A nanobody against a RelE/ParE family toxin

A phenylalanine on a strand was the only aromatic residue in this binding site, beside a helical surface that mixed acidic side chains with leucines and isoleucines. The target was a type II toxin-antitoxin system RelE/ParE family toxin from Pseudomonadota. Every structure here was predicted, and every binding outcome was inferred from those predictions rather than measured.

Target sequence: MPHQVKFTPRAERHLRDLQHYIAAEAGPQTAGRYIERVIDYCLRLETFPLRGTQRDDLRAGLRVLGFERRVAIAFSVEDAVVVVHGIFYGGQDFERLWRDKS

Starting nanobody, numbered sequentially rather than by an antibody scheme: QVQLQESGGGLVQPGGSLRLSCAASGRTYANDVLGWFRQAPGKGREFVASIFVLLNKTDYTDSVKGRFTISRDNAKNTMYLQMNNLKPEDTATYYCARGQYRSSRRSPENYDHWGQGTQVTVSS

In the starting nanobody, CDR1 lay against the target's F7, P9 and E12. CDR2 placed F52, L54 and L55 on the helices and paired K57 with the target's E36. In CDR3, Q100, Y101 and R102 reached the target's V5, E36 and E46, respectively. Each variant was made from the best design so far and compared with it.

R102E, in CDR3, ranked far lower than the start. The arginine had formed a salt bridge with the target's E46, and with glutamate there was no reliable pose. Setting one negative charge against another was a plausible cause.

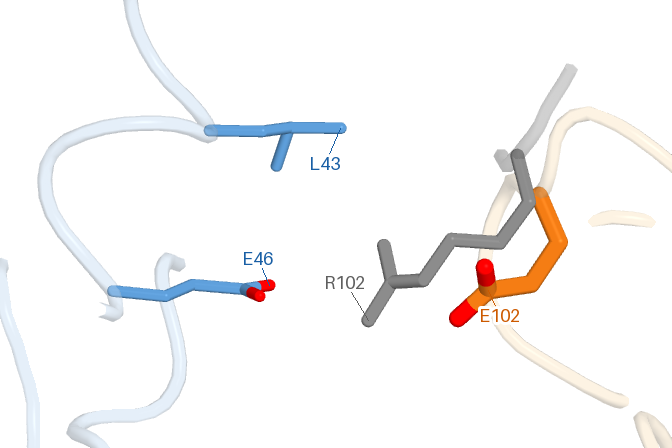
R102E is shown with the target's L43 and E46, with the old side chain gray, the new one orange and target residues blue. In every panel, a dashed line is a polar contact in that particular model; the text goes by what most predictions agree on, which may be fewer bonds.

R102L was predicted to impair binding severely. Leucine brought no repelling charge, yet the nanobody again could not be placed with confidence, suggesting that losing the bridge to the target's E46 was costly in itself.

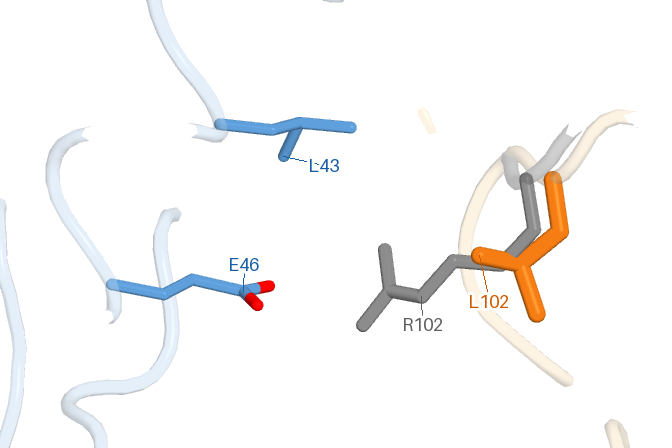
R102L is shown with the target's L43 and E46.

V33T+Q100M ranked lower. V33 in CDR1 had made no consistent contact, while Q100 had hydrogen-bonded to the backbone of the target's V5. Methionine lacks glutamine's amide, which may explain the uncertain pose, although the substitutions were not tested separately.

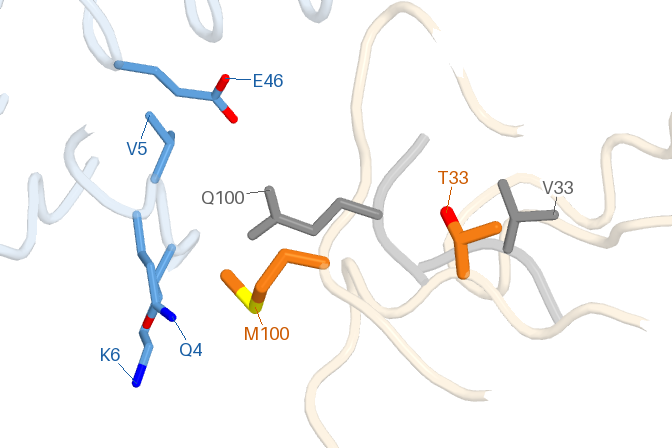
V33T+Q100M is shown with the target's Q4, V5, K6 and E46.

Y29F+R102D gave a large predicted loss. Y29 in CDR1 had only grazed the target's F7 and E12, whereas aspartate put an acid in place of the partner of the target's E46. No dependable pose emerged, and the earlier results made R102D the likelier cause.

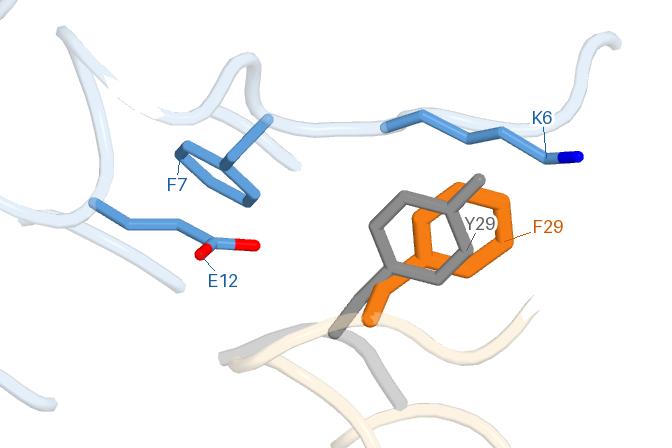
Y29F is laid onto the earlier design's pose, near the target's K6, F7 and E12.

T28I+S107P ranked higher and became the best design so far. Neither position, in CDR1 and CDR3 respectively, held a lasting contact with the target before or after, so contacts did not explain the gain. Proline might have stiffened its loop, but neither substitution could be credited alone.

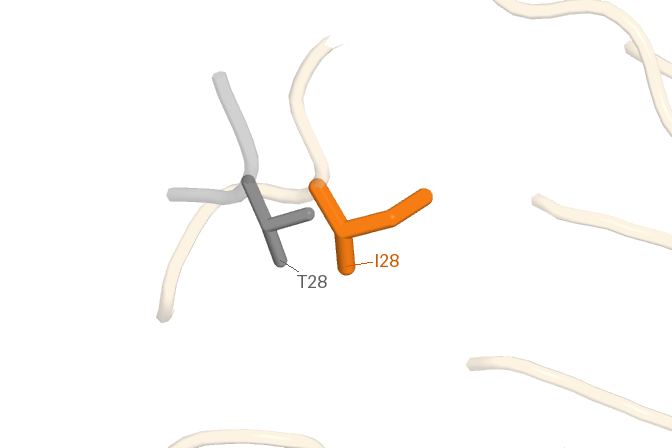
T28I is shown with no target residue close enough to draw.

R27Y+Y101V was much less likely to bind, by the model. R27 in CDR1 by then only brushed the target's E12, while Y101 rested against the target's E36 and I39. Valine may have been too short to replace that ring, but the paired substitutions and an unreliable pose left the cause open.

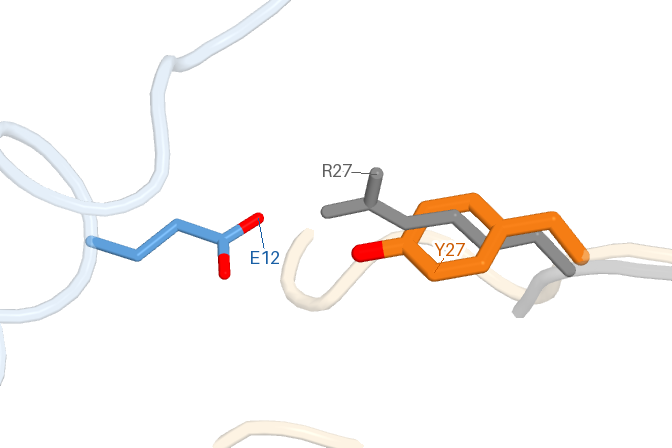
R27Y is laid onto the earlier design's pose, near the target's E12.

A30N+R102H ranked far worse. The small A30 in CDR1 had sat against the target's E12, where asparagine would need more room. Histidine, shorter than arginine and mostly neutral, would be a poor partner for the target's E46. Either could have accounted for the lack of a clear pose.

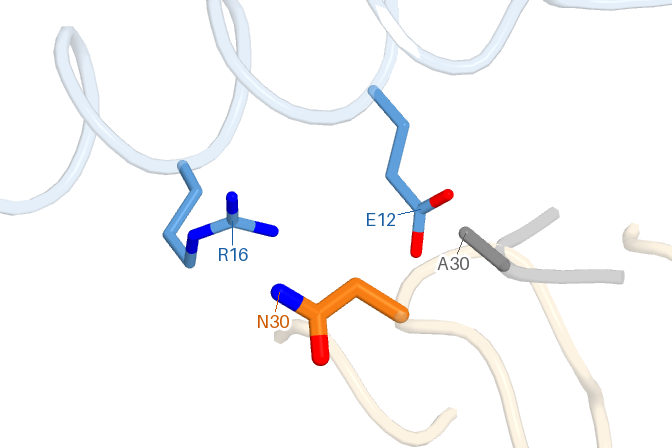
A30N is shown with the target's E12 and R16.

L55F+R102K was predicted to impair binding greatly. L55 had nestled among the target's Q19, G32, I35 and E36, where a ring might crowd. Lysine kept the charge at 102 but lacked arginine's reach and hydrogen-bonding geometry. The pose was uncertain, and the two effects could not be separated.

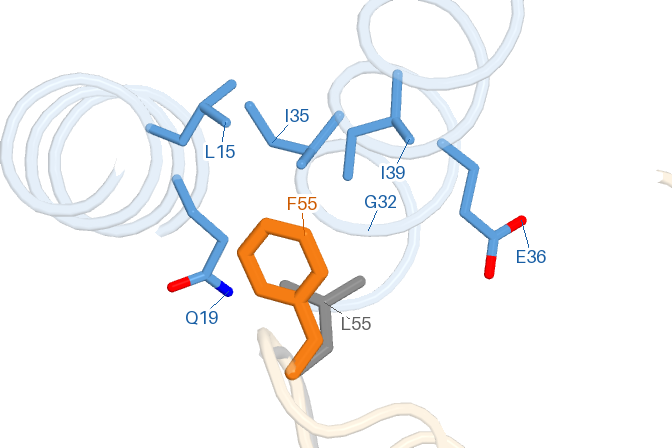
L55F is shown with the target's Q19, G32, I35 and E36.

N31V, in CDR1, gave a large predicted gain and was carried forward. Both side chains lay against the target's F7, but valine offered the ring a nonpolar surface and probably avoided the cost of stripping water from an amide. The gain came even though the nanobody's L54 lost contact with the target's L15.

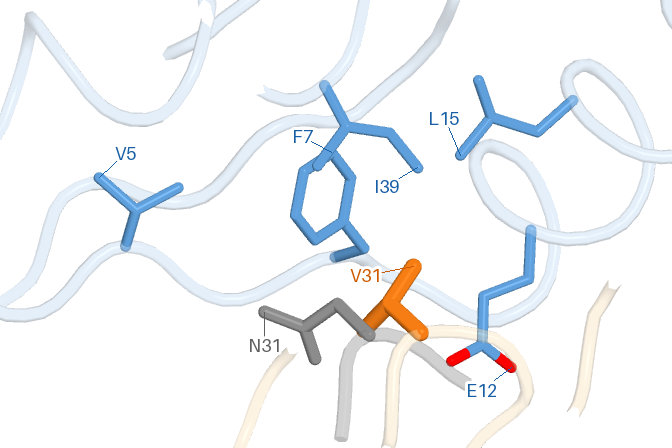
N31V is shown with the target's V5, F7, E12, L15 and I39.

Y101I ranked far lower. Isoleucine still touched the target's E36 and I39, as tyrosine had, so the contacts alone did not explain the loss. A broad, flat ring may have covered this stretch of helix better than a branched chain.

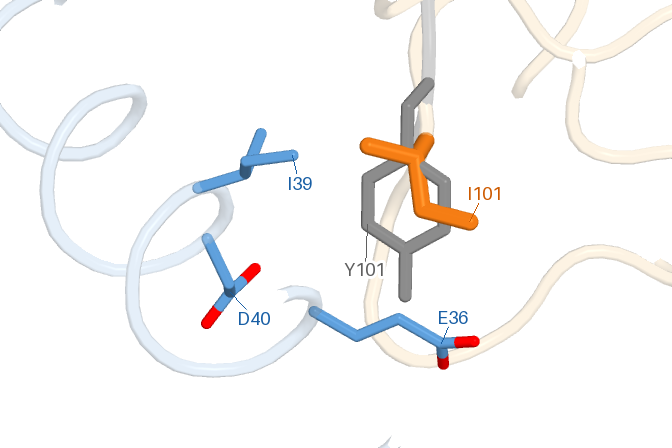
Y101I is shown with the target's E36, I39 and D40.

V31K+F52R was far less likely to bind, by the model. V31 had met the target's F7, and F52 its I39. Both substitutions brought charge to nonpolar contacts, a plausible reason that no convincing pose was found, though their shares were unknown.

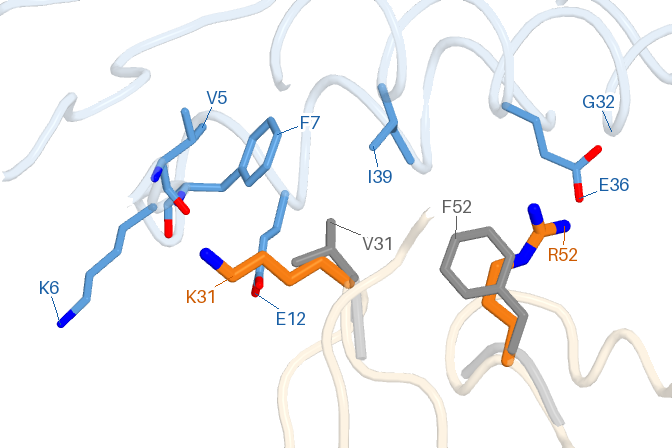
V31K+F52R is laid onto the earlier design's pose, near the target's F7, E36 and I39.

Y29F alone ranked about the same and was not kept. Either ring leaned on the target's E12, so the hydroxyl seemed dispensable. This supported reading the earlier Y29F+R102D loss as an effect of the aspartate.

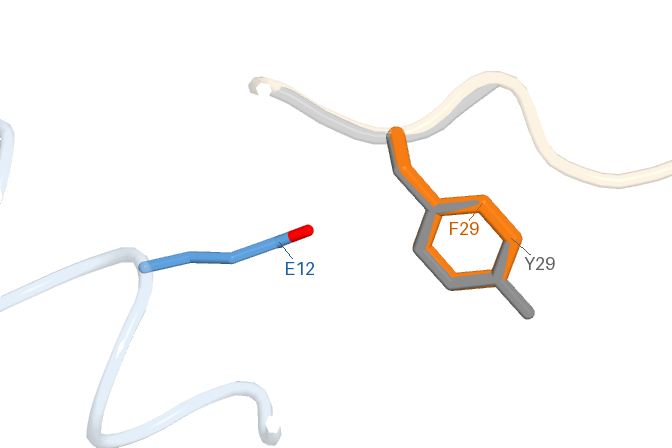
Y29F is shown with the target's E12.

R102Y brought a large predicted loss. Arginine had lain along the target's L43 and bridged to its E46, whereas tyrosine touched and hydrogen-bonded to its E36. A neutral hydrogen bond elsewhere apparently could not replace the charge pair.

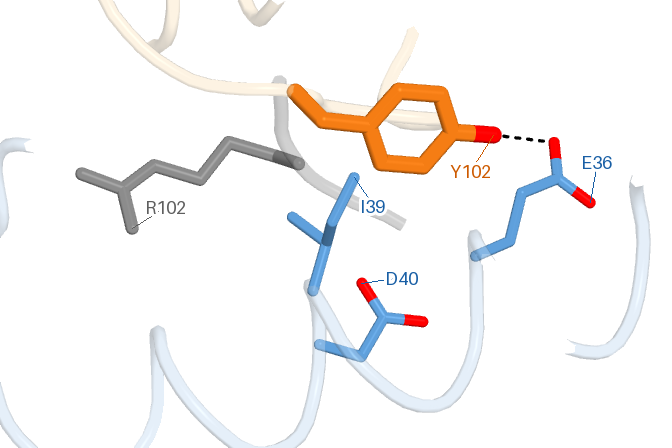
R102Y is shown near the target's E36, I39 and D40, with the old binder laid onto the new pose.

V31I+Y101R ranked much worse. Isoleucine kept the contact with the target's F7 and also reached its I39, but arginine gave up tyrosine's hold on the target's E36 and I39 and only skimmed its L43. Given the Y101I result, losing the ring was the likelier cause, and the effect of V31I alone remained unknown.

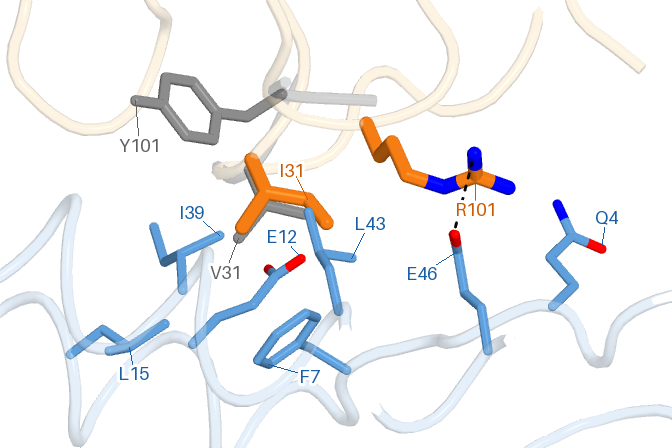
V31I+Y101R is shown with the target's F7, I39 and L43.

Y29K was predicted to improve binding and became the best design so far. Lysine lay against the target's E12, as tyrosine had. No salt bridge appeared, but a positive charge near that glutamate probably helped.

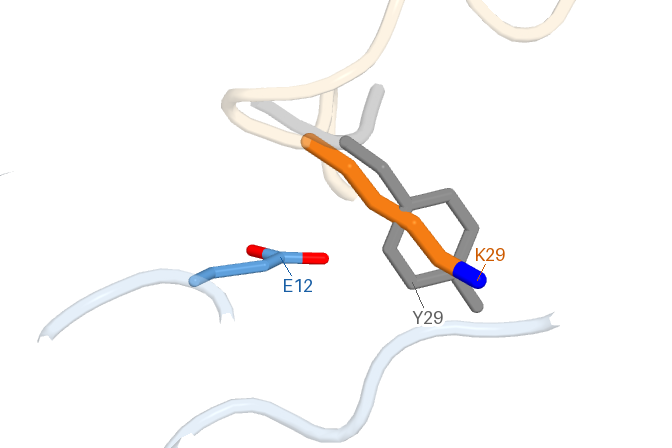
Y29K is shown with the target's E12.

L54F, in CDR2, ranked far lower. Leucine had touched the target's R16; phenylalanine kept that contact, added a backbone hydrogen bond to it and reached the target's L15, Q19 and I35. However, the nanobody's K29, L55 and Y101 lost their contacts with the target's E12, Q19 and E36, respectively. The larger side chain seemed to gain local contact at the expense of the wider fit.

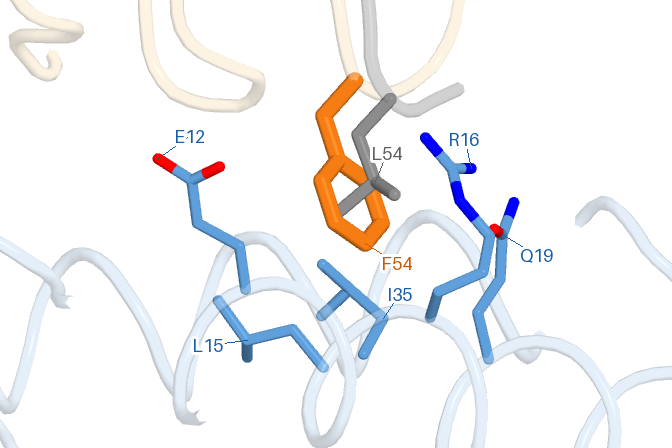
L54F is shown with the target's L15, R16, Q19 and I35.

V31R was predicted to impair binding sharply. Valine's contact with the target's F7 gave way to a hydrogen bond to the backbone of its V5, and the pose shifted. Q100 lost its own bond to that backbone and K29 left the target's E12, while Y101 gained contacts with the target's D40 and L43. A long, charged residue apparently fitted poorly beside the target's ring.

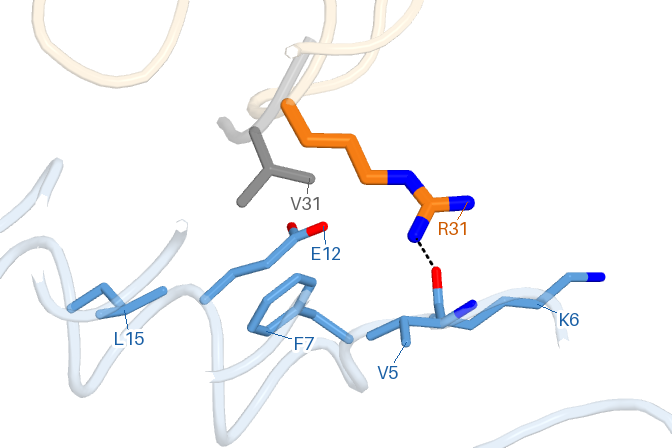
V31R is shown with the target's V5, F7 and E12.

F52V, in CDR2, ranked worse. Phenylalanine had covered the target's I39, but the shorter valine made no lasting contact. Y101 gained a hydrogen bond and R105 a salt bridge, both to the target's E36, yet these seemingly did not make up for the lost nonpolar packing.

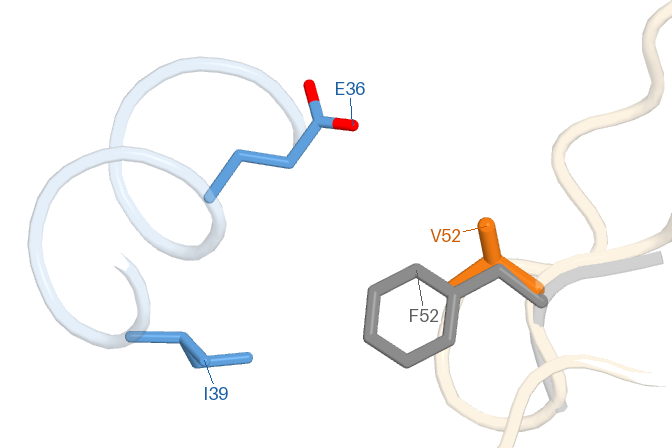
F52V is shown with the target's E36 and I39.

K29D gave a predicted loss. Aspartate still touched the target's E12 but brought like charges close together. Electrostatics could account for the whole series at this position, with lysine above the neutral rings and aspartate below lysine.

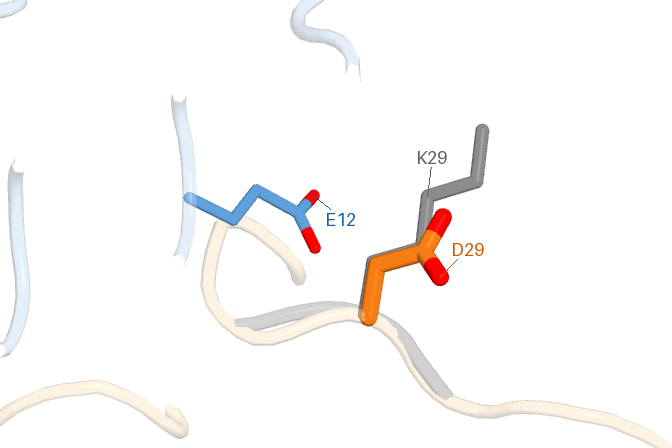
K29D is shown with the target's E12.

The best design overall was T28I+Y29K+N31V+S107P, which ranked far higher than the start and had a confidently predicted interface.

Final sequence: QVQLQESGGGLVQPGGSLRLSCAASGRIKAVDVLGWFRQAPGKGREFVASIFVLLNKTDYTDSVKGRFTISRDNAKNTMYLQMNNLKPEDTATYYCARGQYRSSRRPPENYDHWGQGTQVTVSS

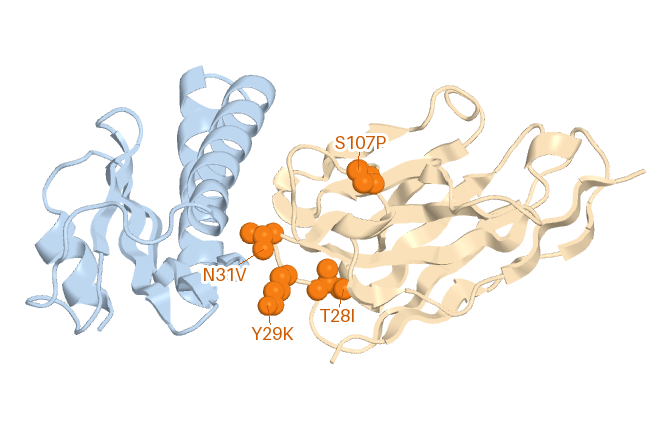
The whole final complex is shown with the target pale blue, the binder pale orange and the side chains that differ from the start as orange spheres.

For this target, the predictions favored a compact nonpolar residue at nanobody position 31 against the target's F7, and aromatic rings at 52 and 101 over its I39. They favored positive charge facing the target's acids: arginine at 102 for E46 and lysine at 29 near E12. Leucine suited position 54 better than phenylalanine. The nanobody's R27, A30, L55, K57 and Q100 also supported the final interface, though none was tested alone, and T28I+S107P helped as a pair without steady contact.

The predictions disfavored replacing the arginine at 102, placing acids opposite the target's glutamates, putting long charged residues at 31 and trading the rings at 52 or 101 for branched chains. New contacts did not improve the ranking when they came at the cost of established ones.